# Designing a minibinder for a TnsA domain protein

The target is the TnsA endonuclease N-terminal domain-containing protein from Pricia sp.

Target sequence: MTNFTHIHRLTKEVGGKTLTFRCIFEYKWAVWCQFRKEQGLIVDWWYEDEDNLLKLETKYFHNKKMYLPDFTIETSAGHYEYEECKGFFPPKDATKIRLAAEQYENPITLIFESLTNCKSQRAQYRRAQRLEPHIKRVIYDAGKTIFYPIRGLFNL

Starting minibinder: MFSEEDLNAILKNAVKEARKKTDDKDEILKALKKRKKAIVFHEANTAQATEKERKEFMKLLERVFKKYEREVLQ

Here is the predicted structure of the unmutated complex.
Amino acid sequence: MTNFTHIHRLTKEVGGKTLTFRCIFEYKWAVWCQFRKEQGLIVDWWYEDEDNLLKLETKYFHNKKMYLPDFTIETSAGHYEYEECKGFFPPKDATKIRLAAEQYENPITLIFESLTNCKSQRAQYRRAQRLEPHIKRVIYDAGKTIFYPIRGLFNL
Amino acid sequence: MFSEEDLNAILKNAVKEARKKTDDKDEILKALKKRKKAIVFHEANTAQATEKERKEFMKLLERVFKKYEREVLQ
Repeated sequence: MTNFTHIHRLTKEVGGKTLTFRCIFEYKWAVWCQFRKEQGLIVDWWYEDEDNLLKLETKYFHNKKMYLPDFTIETSAGHYEYEECKGFFPPKDATKIRLAAEQYENPITLIFESLTNCKSQRAQYRRAQRLEPHIKRVIYDAGKTIFYPIRGLFNL
Repeated sequence: MFSEEDLNAILKNAVKEARKKTDDKDEILKALKKRKKAIVFHEANTAQATEKERKEFMKLLERVFKKYEREVLQ
């Protein structure tokens, strides 16, 4: 997973929660989570909920591998899913998500702000496509299809 | 896209939540219709789907919606 600590972090209020996001992309996704809650499409949501830190079993690593999903979504009472925002998407991140999807029953959605089958992104695009059978959904273009339509809800 | 199971959960919840607030069938139906519009908005903005897949989804949504609409109107 790419370290974004050198990128502008932001503290924002979303749905009565004061949260510090690693990047604008995650803030926008939180606003989308809150919008879905307000529309009754989900029950509730959490950003980086430590109670959902996942231990991954793997024969390829000698140390414990841990995965904290970006967002945890309560889709109905007692039913939880994970949503993961990715900018940079290397092979090891795809492996981590696939292992999580295999070892835990919670559906996982993978989200990109803009990932296309252009030359510079082709490897990542194909990697996301190969992950699709293992998870609930990949969203390739959240910037255009989600963030732009709800842009009036952002406080930036 | 939302599955049939997802749609049942979301629309059933809409009826359940509305009934906590009112016994008025017209108000419960308004809440159900509002939730249907939210589902359509969500899928228009999140799904990367062909026109065929979108038509199939709309047929599914209408079928599930009408199930709960009839339940409310009884």

All structures and outcomes here are computed predictions, and none has been confirmed by experiment.

## Trial 1

Q: What do E43N, N45P and R54S do to the starting binder?

A: Together they are predicted to be very harmful, so the start remains the working design. Binder N45 rests against target T145 and makes a backbone hydrogen bond to it, while binder E43 and R54 have little or no contact. The variant cannot be placed reliably. Proline may disrupt the binder's second helix, though its effect is not isolated.

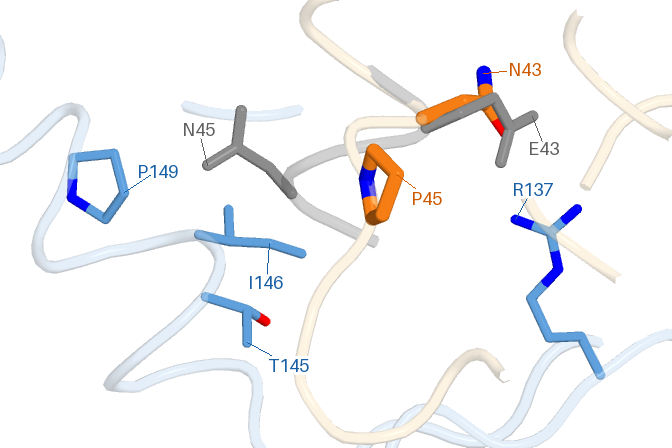
N45P and E43N are laid onto the earlier pose, with old side chains gray, new ones orange, and target R137, T145, I146 and P149 blue. Here and below, any dashes link polar atoms that lie close in one sampled model; the text counts only contacts that most of the models share.

## Trial 2

Q: How does the binder fare with D6E, I10V and N45Q?

A: Predicted binding is much stronger, and this becomes the working design. In the binder's first helix, the longer E6 forms a salt bridge with target K136, though it remains near the like charge of target E81. Binder V10 settles against target L41, which isoleucine only grazes, and binder A9 gains contact with target S76 and A77. Binder Q45 keeps the backbone hydrogen bond and shifts its packing to target W32 and P149. No single substitution can be given the credit.

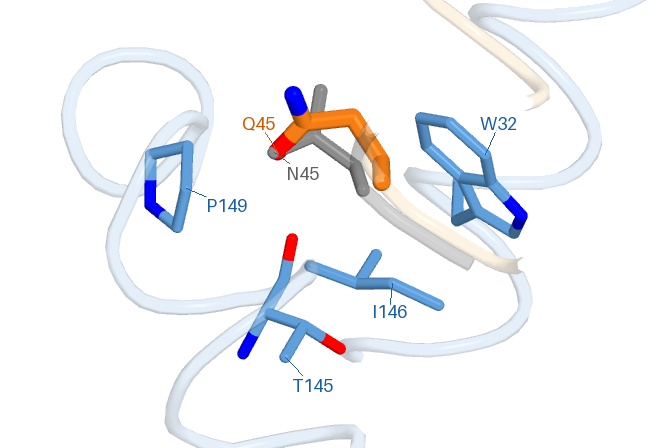
N45Q is shown with target W32, T145, I146 and P149.

## Trial 3

Q: What happens with three lysines, E6K, E43K and Q45K?

A: They are computed to be highly unfavorable and are not kept. No dependable pose emerges. Charge repulsion is a plausible cause, since binder E6 pairs with target K136 and binder E43 lies near target R137. Q45K would also bring a charge to the nonpolar rings of target W32 and P149.

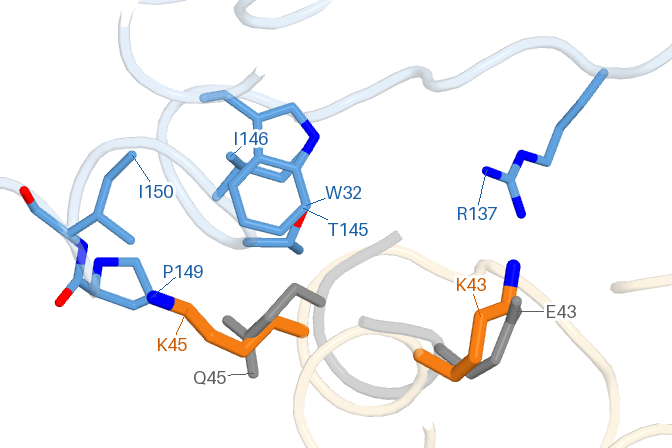
Q45K and E43K are overlaid on the earlier pose near target W32, R137, T145 and P149.

## Trial 4

Q: What is the effect of A38V, in the binder's second helix?

A: It is predicted to weaken binding greatly, so alanine stays. Both side chains lie against target Q39 and L41. With valine, binder Q45 gains packing against target T145, but binder A9 loses target S76 and A77. Extra bulk at a close approach may shift the binder on the surface.

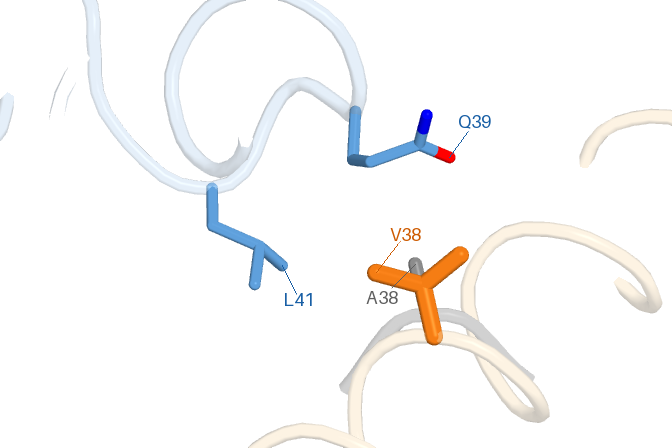
A38V is shown beside target Q39 and L41.

## Trial 5

Q: What does Q45V do on its own?

A: It is predicted to strengthen binding greatly and joins the working design. Binder V45 keeps target W32 and the backbone hydrogen bond to T145, and trades target P149 for packing against T145 and I146. Binder F41 also gains target I150. A compact, nonpolar side chain seems to suit this largely hydrophobic patch better than a long, polar one.

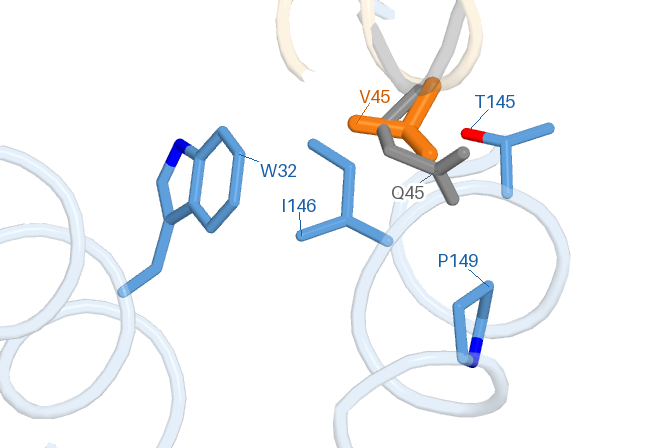
Q45V appears with target W32, T145, I146 and P149.

## Trial 6

Q: How does V45M compare?

A: The variant is expected to be a much weaker binder, and valine stays. Methionine retains valine's partners and adds target P149, but binder F41 loses target W32 and I150. The longer side chain may displace its aromatic neighbour, so reaching more of the target from one position can cost contact at another.

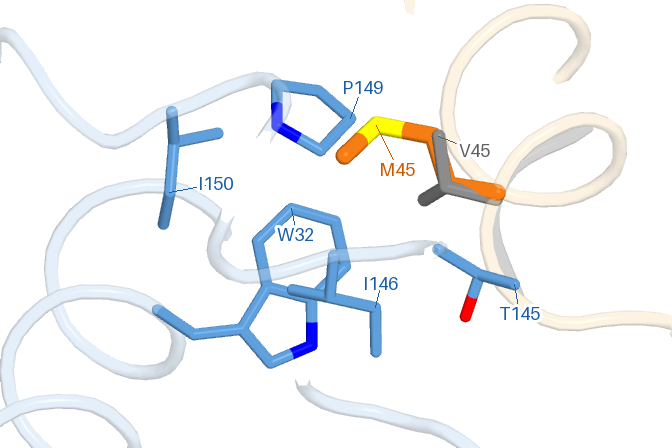
V45M is drawn among target W32, T145, I146, P149 and I150.

## Trial 7

Q: What follows from M1L, E6I and A9L?

A: Predicted binding is far weaker, and the working design stands. The variant has no reliable placement. Isoleucine cannot make the salt bridge from binder E6 to target K136, and leucine may be too large where binder A9 meets target S76 and A77. Binder M1 only brushes target R137, but the three effects cannot be separated.

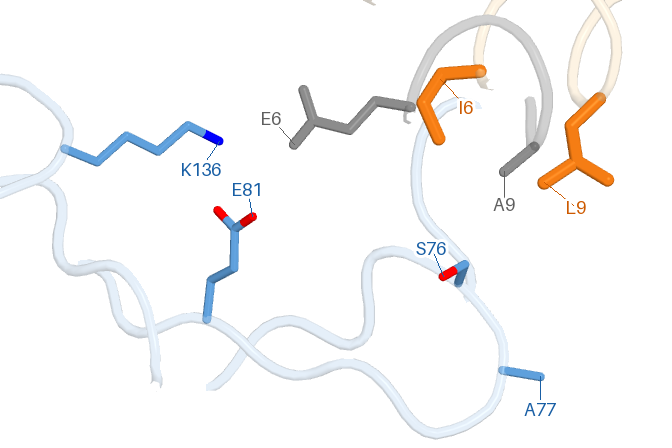
A9L and E6I are shown with target S76, A77, E81 and K136.

## Trial 8

Q: What does N13D do in the binder's first helix?

A: It is predicted to be very harmful and is dropped. A faint contact with target S76 gives way to one with target G40. Binder E5 loses its contact with target A77 and its hydrogen bond to target H79, and binder A9 loses target S76. The added charge may unsettle the helix's placement, but the residue's own contacts explain little.

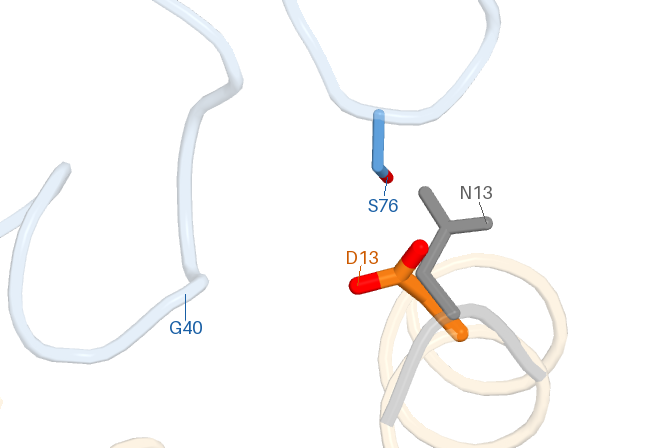
N13D is shown near target G40 and S76.

## Trial 9

Q: How do M1H, A38I and E43D fare together?

A: The set is computed to be strongly unfavorable and is not carried forward. Binder I38 keeps target Q39 but exchanges L41 for F35, while binder positions 1 and 43 remain marginal. Binder F41 gains target P149, and binder E5 loses target A77 and H79. As with A38V, crowding is plausible, although here it is not isolated.

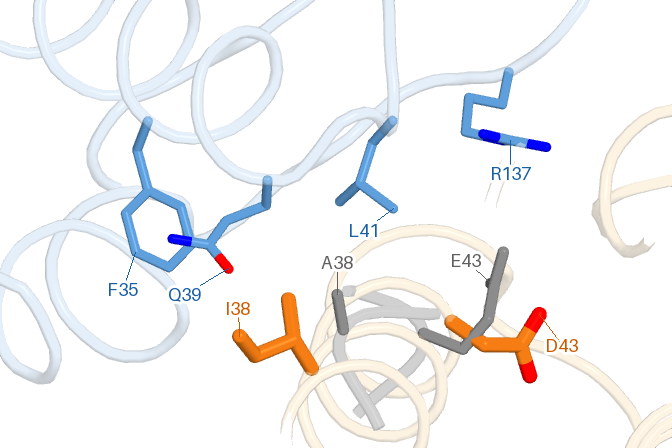
A38I and E43D appear with target F35, Q39, L41 and R137.

## Trial 10

Q: What happens with N13H?

A: Predicted binding is weaker, so asparagine stays. Histidine makes no lasting contact in place of the light touch on target S76. Binder E5 and A9 both leave target A77, and the hydrogen bond to target H79 goes. Asparagine may help position the first helix indirectly.

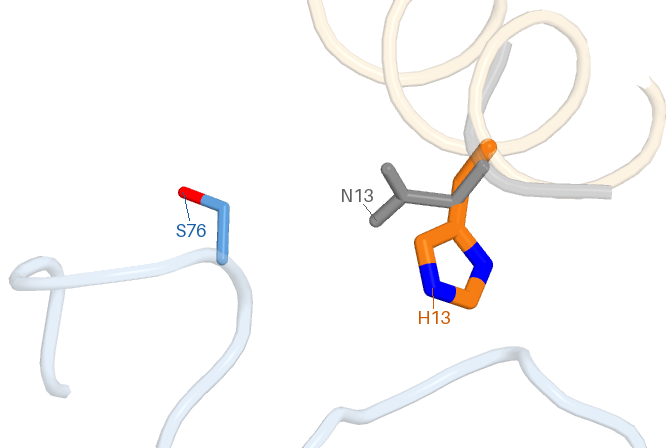
N13H is drawn beside target S76.

## Trial 11

Q: What is the result of V10S, N13L and I39D?

A: This is expected to be a far weaker binder and is set aside. Its position on the target is uncertain. Binder V10 rests on target L41 and binder I39 skims it, so polar replacements probably suit that leucine poorly. N13L may also contribute.

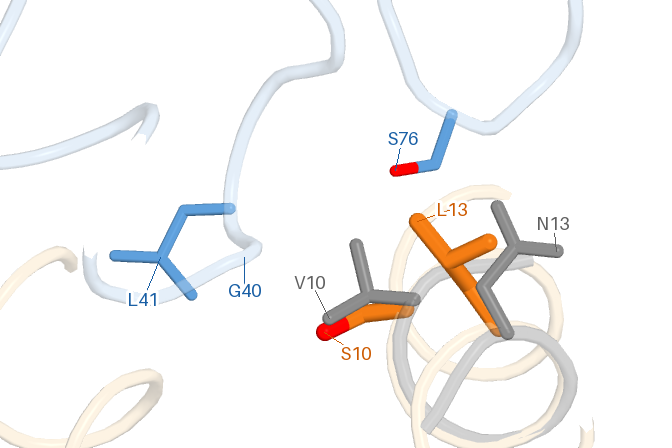
V10S and N13L are superimposed on the earlier pose near target G40, L41 and S76.

## Trial 12

Q: What do F2W, E5D and Q48E change?

A: They are predicted to weaken binding sharply and are not kept. Binder W2 meets target L41 as phenylalanine does, and binder E48 still only grazes target Y140. The shorter binder D5 loses target A77 and H79. Although binder F41 gains target P149, binder A9 and V10 lose their packing, which suggests the first helix has shifted.

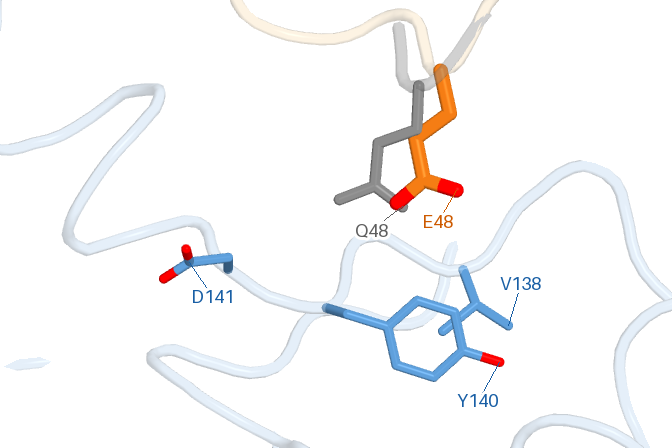
Q48E is shown with target V138, Y140 and D141.

## Trial 13

Q: What does E43Q do alone?

A: It is predicted to be harmless but no real help, so the working design is unchanged. The slight contact of binder E43 with target R137 disappears, as do those of binder E5 with target A77 and H79. These contacts therefore seem dispensable, and their loss alone is unlikely to explain other outcomes.

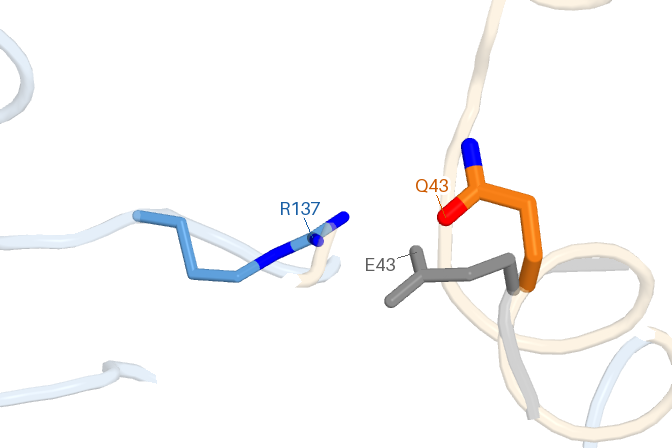
E43Q appears next to target R137.

## Trial 14

Q: How does T46Y affect the binder?

A: It is computed to be very unfavorable, and threonine stays. Binder T46, in the second helix, nestles against target W32 and I146. Tyrosine keeps target I146 and reaches R137 and I139, but hydrogen-bonds to target W32 instead of packing against it. The large ring may spoil the close fit around that tryptophan.

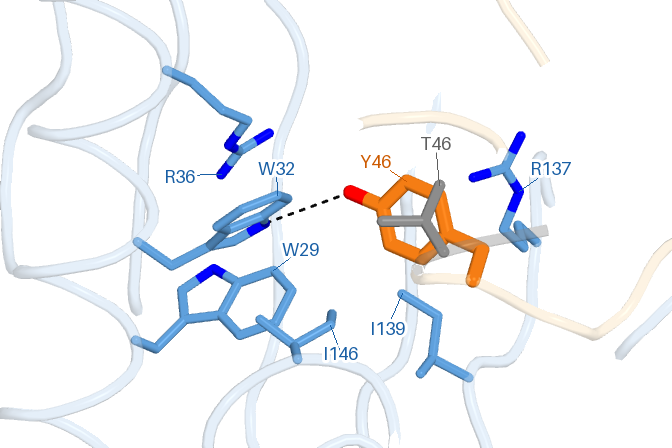
T46Y is shown among target W29, W32, R36, R137, I139 and I146.

## Trial 15

Q: What about F2Q, in the binder's opening loop?

A: Predicted binding is much weaker, so phenylalanine is retained. Its ring lies against target L41, whereas glutamine finds no stable partner. Binder T46 also loses target W32 while gaining I139. Nonpolar cover for target L41 appears to matter, even from a loop.

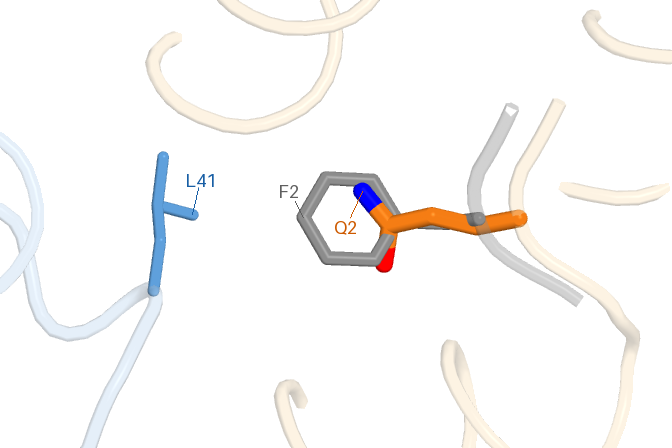
F2Q is drawn with target L41.

## Trial 16

Q: How does the combination F2W, V10Y and Q48L fare?

A: It is predicted to be highly harmful and is discarded. Binder W2 and Y10 both keep target L41, and the tyrosine adds target G40 and a hydrogen bond to the backbone of target Q39. Binder L48 meets target R137 and binder F41 gains target P149, while binder E5 loses its partners. The contacts do not readily explain so large a drop.

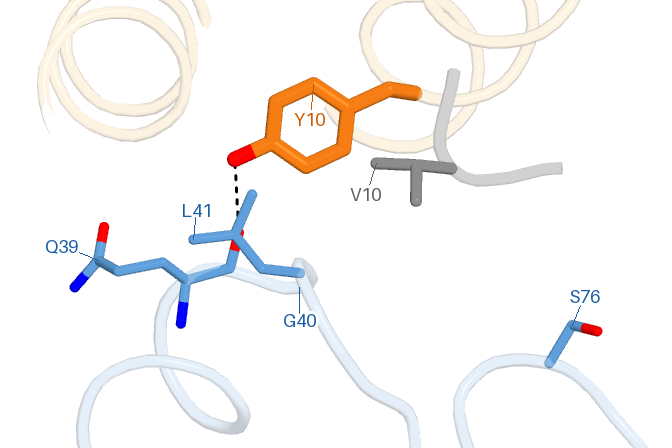
V10Y appears with target Q39, G40, L41 and S76.

## Trial 17

Q: What does R35Q do in the binder's second helix?

A: It is predicted to weaken binding greatly, and arginine stays. Binder R35 lies along target Q39 and G40 and hydrogen-bonds to both backbones. Glutamine keeps only the bond to target Q39, and binder E5 and A9 also lose contacts. Arginine's reach and multiple hydrogen-bond donors probably suit this end of a target helix.

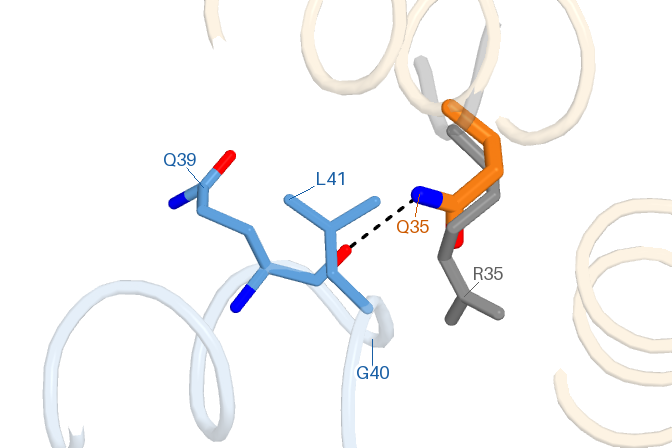
R35Q is shown beside target Q39, G40 and L41.

## The final design and what the target favors

The best design overall comes from trial 5. It carries D6E, I10V and N45V relative to the start and is expected to be a much stronger binder.

Final sequence: MFSEEELNAVLKNAVKEARKKTDDKDEILKALKKRKKAIVFHEAVTAQATEKERKEFMKLLERVFKKYEREVLQ

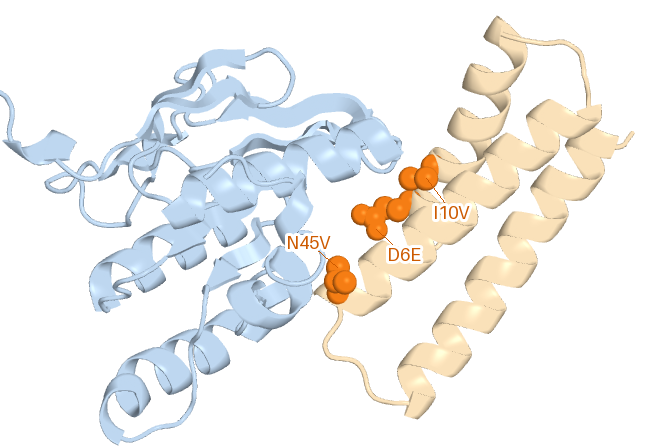
The whole final complex shows the target in pale blue and the binder in pale orange, with side chains that differ from the start as orange spheres.

The predictions favor a binder whose second helix fits closely around target W32. Compact, nonpolar valine at binder position 45 has the clearest support, and threonine is preferred to tyrosine at 46. Binder F41 lies against target W32, F35 and I150, and binder H42 against target W32, R36 and L41, though neither is varied.

Around target Q39, G40 and L41, they favor a binder with arginine at 35 for backbone hydrogen bonds, small alanine at 38 and nonpolar phenylalanine at 2. Asparagine is preferred at 13 despite its minimal contact. Binder V10, A9 and E6, the last paired with target K136, have support only from combined substitutions.

The predictions argue against extra bulk at binder positions 38, 45 and 46, even when it adds contacts. Less directly, they also argue against proline in the second helix, lysines facing target K136 and R137, and polar replacements for the nonpolar side chains that cover target L41.